How does a protein get a grip on a surface that is part grease and part polar? The site considered here, on a ribosomal protein eL8/eL30/eS12/Gadd45 domain-containing protein, mixes leucines, isoleucines and prolines with charged side chains and exposed backbone. A binder has to cover the hydrophobic parts while giving any polar group it buries a partner to replace water.

The target sequence was: MNLLGLATRARKTVSGTELVIGEIKKGKLKCIIIASDLAENSHKEVLAALNDRPIPVVDAFSADEISQAVGKRRKVLALTDQGFAKALLAKIKEGV

The starting binder, a 120-residue nanobody, was: QLQLQESGPGLVKPSETLSLTCTVSGGSVSAGYLYWGWIRQPPGKGLEWIGHINHYLGAKYNPSLENRVTISVDTSKNQFSLKLSSVTAADTAVYYCARFINSRGLIDHRGQGTLVTVSS

The two are predicted to dock like this:
């Protein structure tokens, strides 16, 4: 079972492009996951909302991989838990 | 408005280390979605990606150079740097610092470039 699936079952995620963008301003997001194949318009929306904010972003997963982990069609996901966020970032750094 | 400015010596002797700094204004090197890095263009050739660094995810380098290259960030000065060791004439190129908007090398801003010549 992967970290994204675990975080989803623990209710430590926000999913969907619009909800994630809305939550950026609230400062509770610990990490954002953007599908590697995200549509250009959605990509631009996320970039604009992030600006220079110090929220880590991972783009190592396809939309299919994200959707499989969360159990519904999603291209953008966010973690609200620092523990899951740190674990994910560590795995991405190690798996370079 | 985002600006990237390269600085460093224009002449480096063979076997020594090429060292460049990029000063960023109008943006932050610690932004979570952005990658900061270097590309180069040898005379008469195309652009070559050297590597980039993300504040949270660390550095990734061109495999052909990774044994000789280090990219570092200085958040207090809002700068990032390139060190390329053991240079030869083949490392003569125009070097550009750049901001990348994904991990796969898509650039949205780059500096004007600085010529570095490797010569005795």
């Amino acid at each position: 079972m992967n970290l994204l699936g675990l975080a989803t079952r623990a209710r430590k995620t926000v999913s969907g492009t619009e909800l994630v963008i809305g939550e950026i301003k609230k400062g509770k997001l610990k990490c954002i996951i953007i599908a590697s194949d995200l549509a250009e318009n959605s990509h631009k929306e996320v970039l604009a909302a992030l600006n220079d904010r110090p929220i880590p972003v991972v783009d190592a997963f396809s939309a299919d991989e994200i959707s499989q982990a969360v159990g519904k069609r999603r291209k953008v996901l966010a973690l609200t838990d620092q523990g899951f966020a740190k674990a994910l970032l560590a795995k991405i750094k190690e798996g370079v | 408005q985002l600006q990237l400015q390269e600085s460093g010596p224009g002449l480096v002797k063979p076997s020594e280390t090429l060292s460049l700094t990029c000063t960023v204004s109008g943006g932050s090197v610690s932004a979570g979605y952005l990658y900061w890095g270097w590309i180069r263009q040898p005379p008469g050739k195309g652009l070559e990606w050297i590597g980039h660094i993300n504040h949270y995810l660390g550095a990734k380098y061109n495999p052909s150079l990774e044994n000789r290259v280090t990219i570092s960030v200085d958040t207090s000065k809002n700068q990032f740097s390139l060190k390329l060791s053991s240079v030869t004439a083949a490392d003569t190129a125009v070097y550009y610092c750049a901001r990348f908007i994904n991990s796969r090398g898509l650039i949205d801003h780059r500096g004007q470039g600085t010529l570095v010549t490797v010569s005795s």

Residues are numbered sequentially along each chain, not by an antibody scheme. All structures and binding effects here are model predictions, and experiments might show something different.

At the start, the binder's CDR1 loop laid Y33 against target L47, L50 and V57, while binder G32 made a backbone hydrogen bond with that same valine. In CDR2, Y56 met target P54 and P56, and L57 met target I92. In CDR3, I101 rested on target L47, while S103 and R104 engaged target D59. Each variant was compared with the best design so far, called the baseline.

H55V was expected to improve binding. Neither histidine nor valine at this CDR2 position kept steady contact with the target, although binder I101 gained a contact with target H43. The benefit may have been indirect, perhaps through the way valine supported the loop. This variant became the baseline.

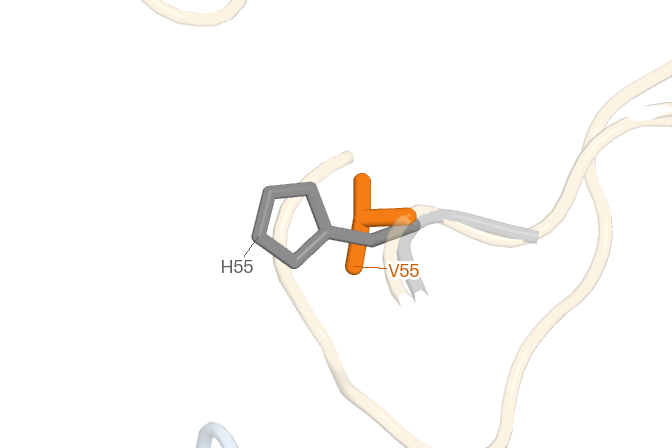
H55V is shown with the old side chain in gray and the new one in orange; target residues, blue in these close-ups, are too distant to appear here. The close-ups each come from a single predicted structure, whose polar contacts are dashed; a bond that most other predictions lack is treated as absent in the text.

With G58N introduced, the predicted verdict for binding was severe impairment. The CDR2 glycine had no lasting target contact, whereas asparagine leaned on target K93 and hydrogen-bonded to its backbone. Those additions do not explain the loss. Glycine can adopt backbone shapes that cost other residues more, and the loop may have relied on that freedom.

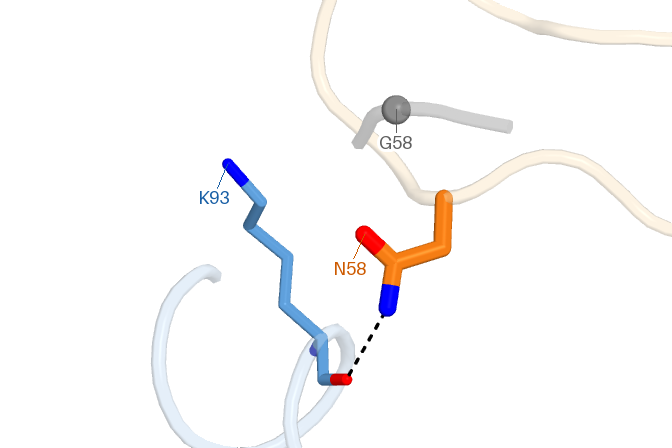
G58N is shown beside target K93.

For G32Q, the forecast was much weaker affinity. By this stage, the backbone of the CDR1 glycine was hydrogen-bonded to the backbone of target R53. With glutamine, the binder could not be placed reliably. Two backbones that close together may leave little room for a side chain.

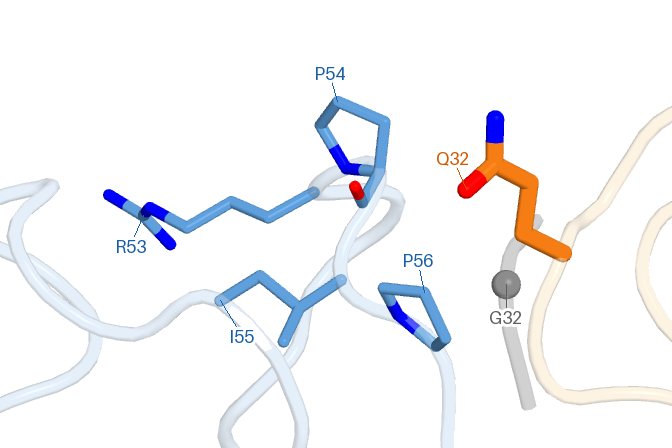
G32Q is shown with target R53, I55, P54 and P56.

S28N was likely an improvement. Both serine and asparagine at this CDR1 position lay against target D52, so the contacts offer no clear cause. A longer polar side chain might fit better beside the aspartate. The mutation joined H55V in the baseline.

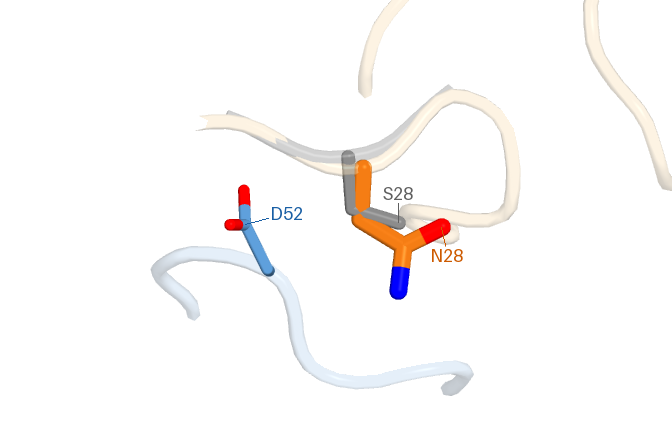
S28N is shown next to target D52.

S30G+I101N was expected to weaken binding greatly. Binder position 30 only grazed target P54, before and after. In CDR3, I101 had covered target H43 and L47 and made a backbone hydrogen bond to the histidine, whereas asparagine merely brushed H43. Losing that hydrophobic cover is a plausible cause, though the two mutations were not separated.

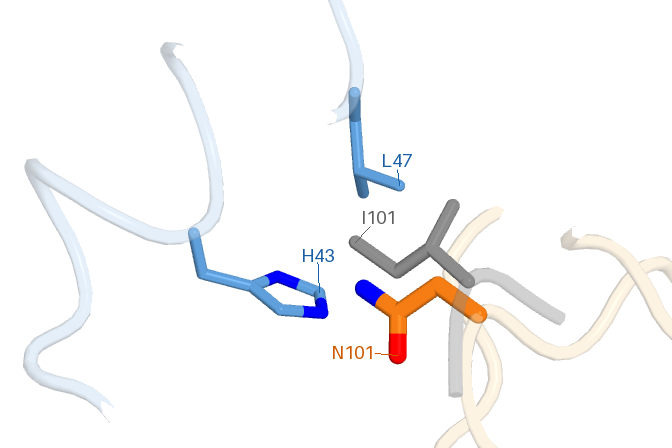
I101N is shown with target H43 and L47.

Once L57W+R104N was introduced, the computed verdict was a large impairment, and no reliable binding arrangement emerged. Binder L57 had sat against target I92. Binder R104 had formed a salt bridge with target D59 and hydrogen bonds to the backbone of target S36 and D59. Tryptophan may have been too bulky, asparagine too short and uncharged, or both.

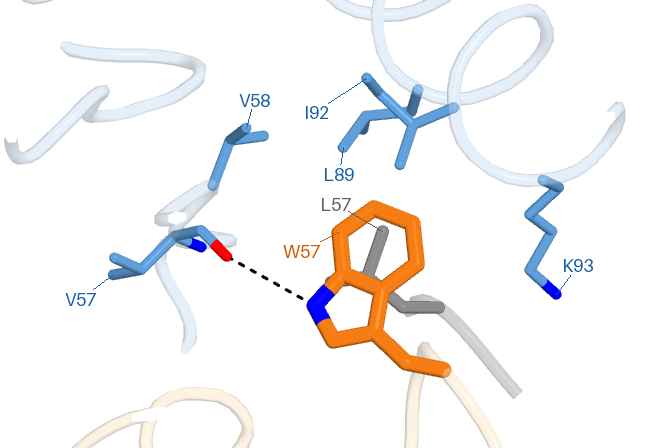
L57W is shown among target V57, V58, L89, I92 and K93.

The prediction for G27V+L34T was weaker affinity. In CDR1, valine made fuller contact with target D52 than glycine had, and the backbone of binder N28 gained a hydrogen bond to that aspartate. Threonine, however, gave up the leucine's light contacts with target L47, N51 and D52. Either mutation could have been responsible.

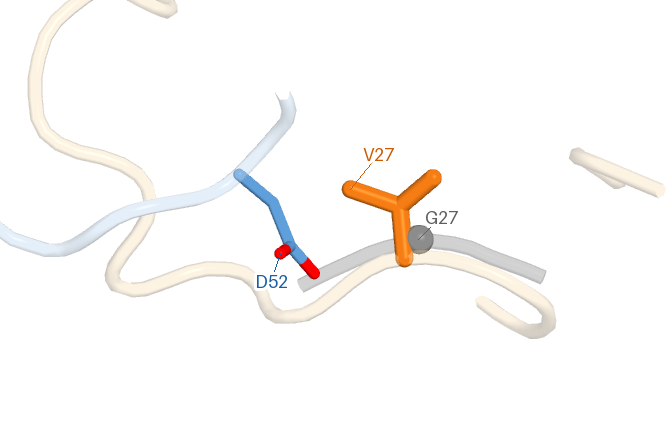
G27V is shown beside target D52.

Y56I was likely a major setback. The CDR2 tyrosine had spanned target P54 and P56 and hydrogen-bonded to the P54 backbone, but isoleucine reached only P56. The binder shifted, gaining CDR3 contacts with target E40 and K44 and a hydrogen bond from Y33 to the target D52 backbone. It also lost its CDR1 foothold: binder N28 and A31 against target D52, and binder G32 bonded to target R53. Aromatic rings stack well on prolines, and a branched side chain probably could not substitute.

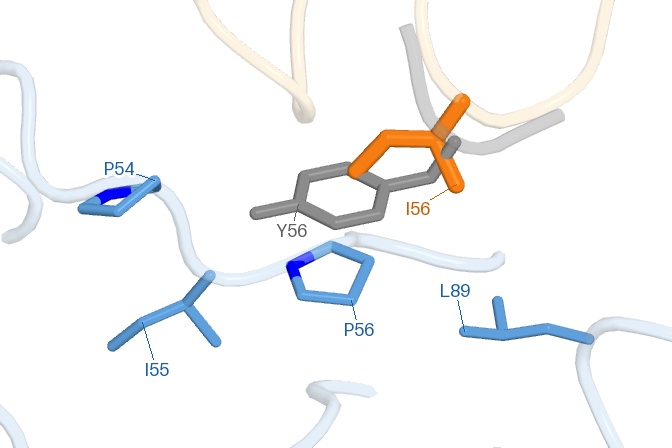
Y56I is shown with target P54, I55, P56 and L89.

G27A was expected to weaken binding. Like glycine, alanine only skimmed target D52, so the contacts leave this result unexplained.

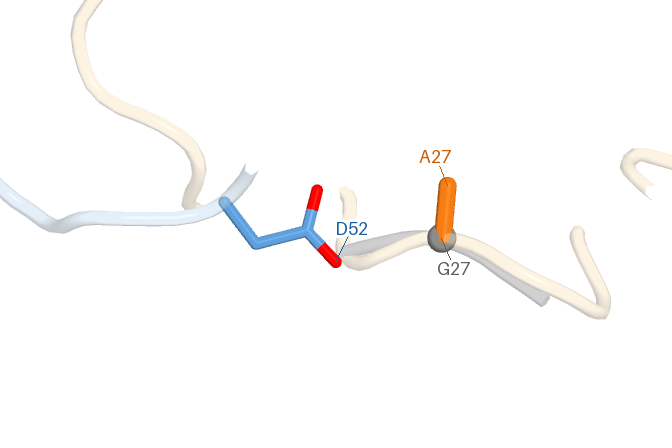
G27A is shown near target D52.

When V55H restored the original histidine, the predicted verdict was strong impairment. Again, neither residue held on to the target. Yet the CDR1 foothold on target D52 and R53 disappeared, while binder I101 and L106 picked up target K44 and E40, respectively. This suggests that a residue with no direct contact can influence how the whole binder sits.

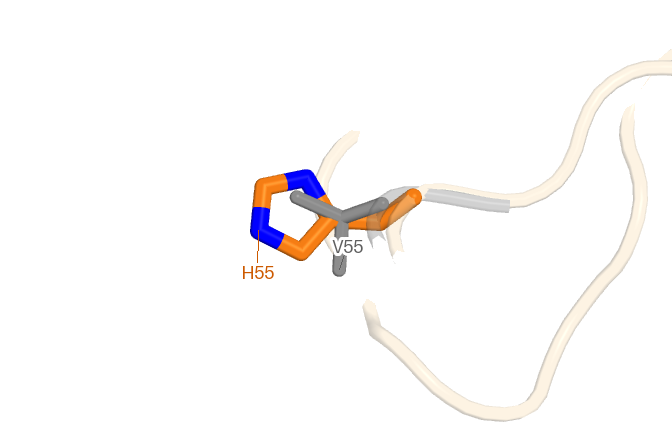
V55H is shown with no target residue close enough to draw.

For Y35H, modelled affinity stayed about the same. The CDR1 tyrosine had only glancing contacts with target V57 and D59, and histidine had none that persisted. Those contacts apparently mattered little, and the baseline kept its tyrosine.

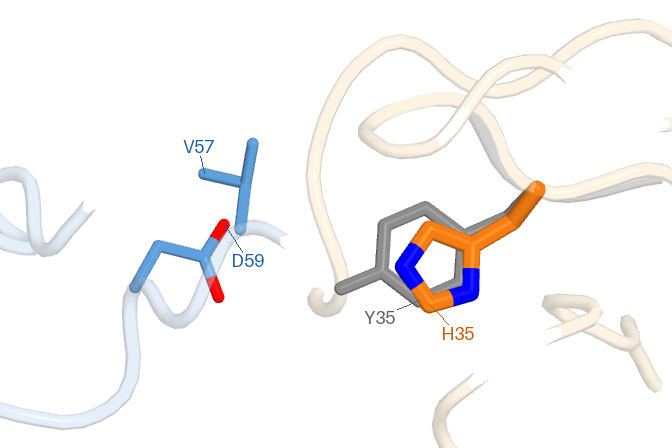
Y35H is shown with target V57 and D59.

I101L was likely a large setback. Isoleucine's close fit against target H43 and L47 gave way to faint contacts with target H43, K44 and L47. Its backbone hydrogen bond to H43 went too, as did the CDR1 foothold. Leucine is similarly hydrophobic but branches one carbon farther from the backbone, so shape seems to have mattered here.

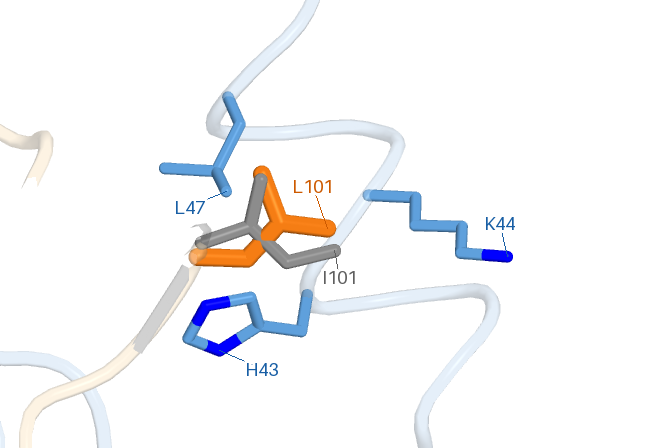
I101L is shown with target H43, K44 and L47.

G27H was expected to leave binding about as it was. Histidine settled against target N51 and D52, where glycine had hardly reached the aspartate, and binder N28 gained a hydrogen bond to D52. These gains may only have offset a cost of replacing glycine. The mutation was not carried forward.

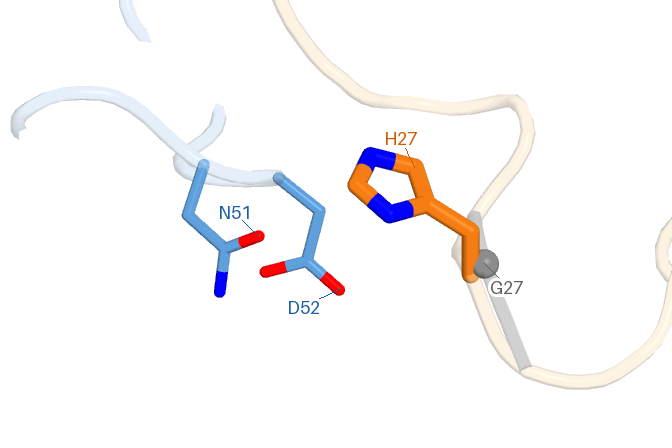
G27H is shown beside target N51 and D52.

With N102T in place, the computed verdict was much poorer binding. The CDR3 asparagine had lightly touched target H43 and D59, while threonine pressed more closely on H43. Contacts also appeared with target E40, K44 and L89, but the CDR1 foothold was lost. As with Y56I and V55H, that looked like a poor trade.

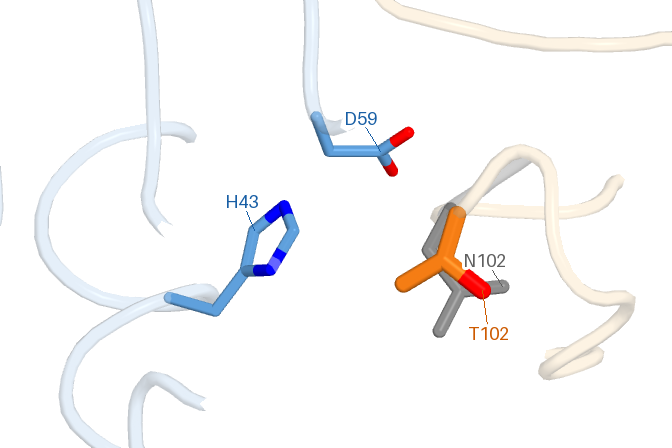
N102T is shown with target H43 and D59.

The forecast for S30N+Y56F was lower affinity. Binder position 30 stayed at the fringe of target P54. Phenylalanine, lacking tyrosine's hydroxyl, lost the hydrogen bond to the P54 backbone but lay across target P54, I55 and P56. This pair alone could not show which mutation carried the cost.

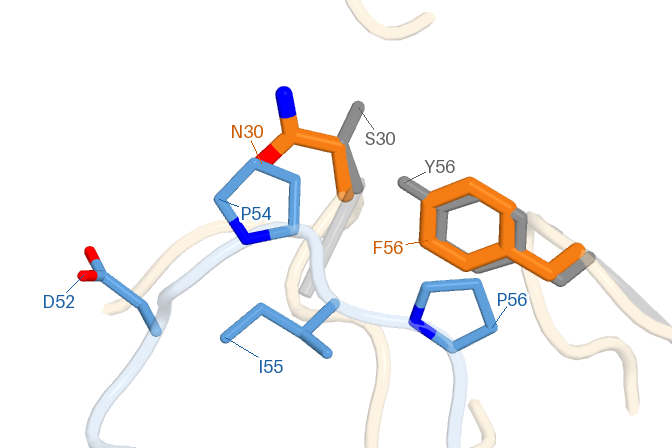
S30N+Y56F is shown with target D52, P54, I55 and P56.

Y33F was likely a severe setback. In the baseline, this CDR1 tyrosine nestled among target I34, H43, L47, L50, V57 and D59, hydrogen-bonding to H43 and D59. Phenylalanine retained only target L47, L50 and V57, and binder A31 and G32 lost their hold on target D52 and R53. The hydroxyl probably secured the ring by pairing with the polar side of an otherwise greasy pocket.

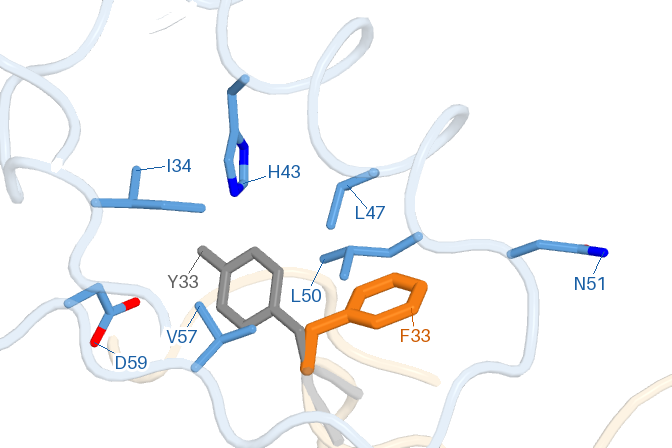
Y33F is shown among target I34, H43, L47, L50, N51, V57 and D59.

G27P was expected to weaken binding sharply. Contact between position 27 and target D52 remained marginal, but binder N28 came away from D52, and binder Y33 lost both its contact with target I34 and its hydrogen bond to target H43. Proline's rigid backbone may have distorted CDR1 enough to disturb the tyrosine.

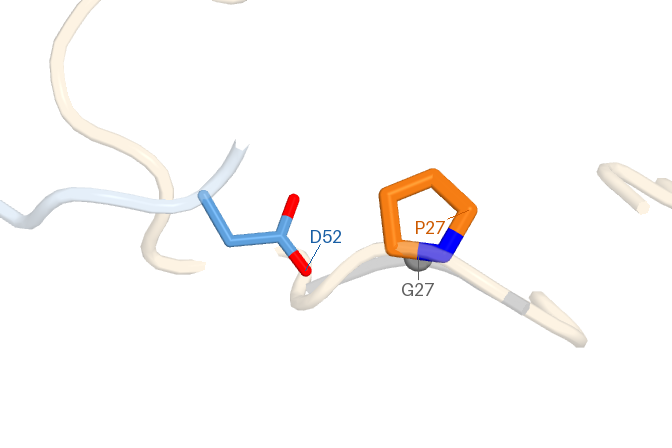
G27P is shown near target D52.

With Y56F+I107L introduced, the predicted verdict was improvement. Phenylalanine stayed against target P54 and P56 without the tyrosine's hydrogen bond, suggesting that the ring mattered more than the hydroxyl. Neither residue at CDR3 position 107 made sustained target contact. The contacts do not explain the gain, and neither mutation was tried alone. Both entered the baseline.

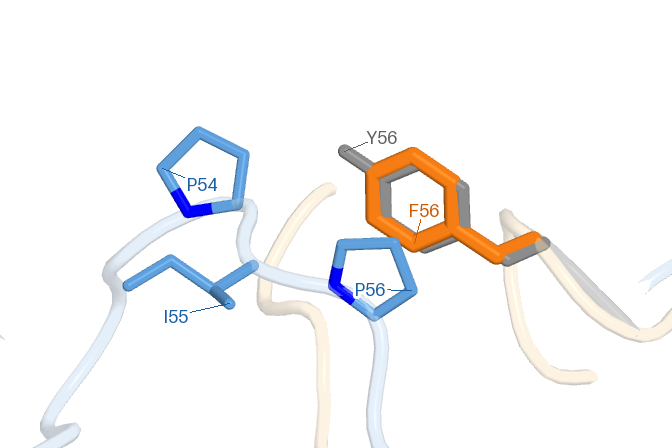
Y56F is shown with target P54, I55 and P56.

For S30V+L57Q, predicted affinity fell steeply. Valine made only slight contact with target R53 and P54. Glutamine kept the leucine's contact with target I92 and added a hydrogen bond to the backbone of target V57. Meanwhile, binder Y33 lost target I34 and H43 and bonded to the backbone of target N51 instead. Unseating that tyrosine may explain the loss, though either mutation could have caused it.

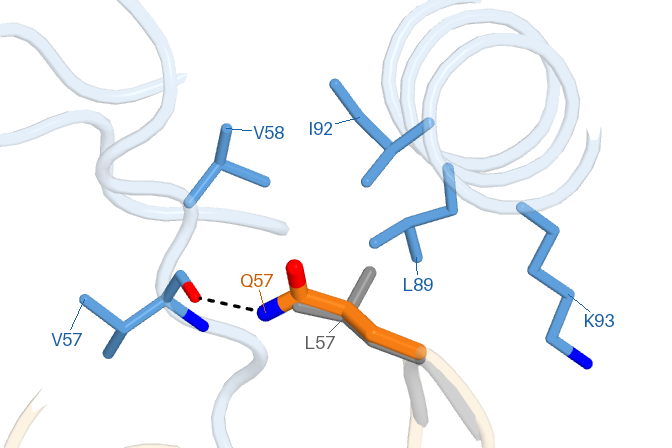
L57Q is shown among target V57, V58, L89, I92 and K93.

The best design overall carried S28N+H55V+Y56F+I107L. It was predicted to bind far better than the starting nanobody, and its interface was modelled with confidence.

Its sequence was: QLQLQESGPGLVKPSETLSLTCTVSGGNVSAGYLYWGWIRQPPGKGLEWIGHINVFLGAKYNPSLENRVTISVDTSKNQFSLKLSSVTAADTAVYYCARFINSRGLLDHRGQGTLVTVSS

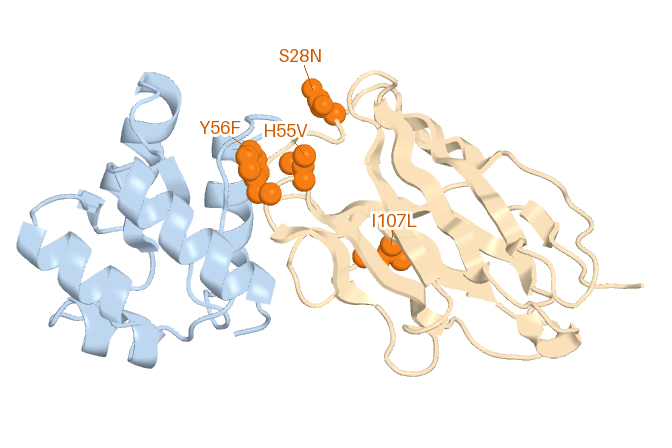
The final complex is shown with the target in pale blue, the binder in pale orange and the side chains that differ from the start as orange spheres.

The predictions favored a binder built around tyrosine at position 33, with its ring among the target's hydrophobic residues and its hydroxyl available to target H43 and D59. Nearby, they favored glycine at 32 for the backbone bond to target R53, with asparagine at 28 and alanine at 31 beside target D52. CDR2 did best with valine at 55, an aromatic ring at 56 over the target prolines, and leucine at 57 against target I92. In CDR3, the preferred arrangement put isoleucine at 101 against target H43 and L47, kept asparagine at 102, and met target D59 with S103 and a positively charged R104. The evidence for binder L57 and R104, as for L107, came from paired mutations and was less direct.

The changes to avoid, by these predictions, were removing the hydroxyl from binder Y33, replacing the ring at 56 with a branched chain, and reshaping I101. No tested replacement for the binder glycines at 27, 32 or 58 helped. Extra contacts were a poor guide on their own, especially when they came at the expense of the Y33 pocket or CDR1's hold on target D52 and R53.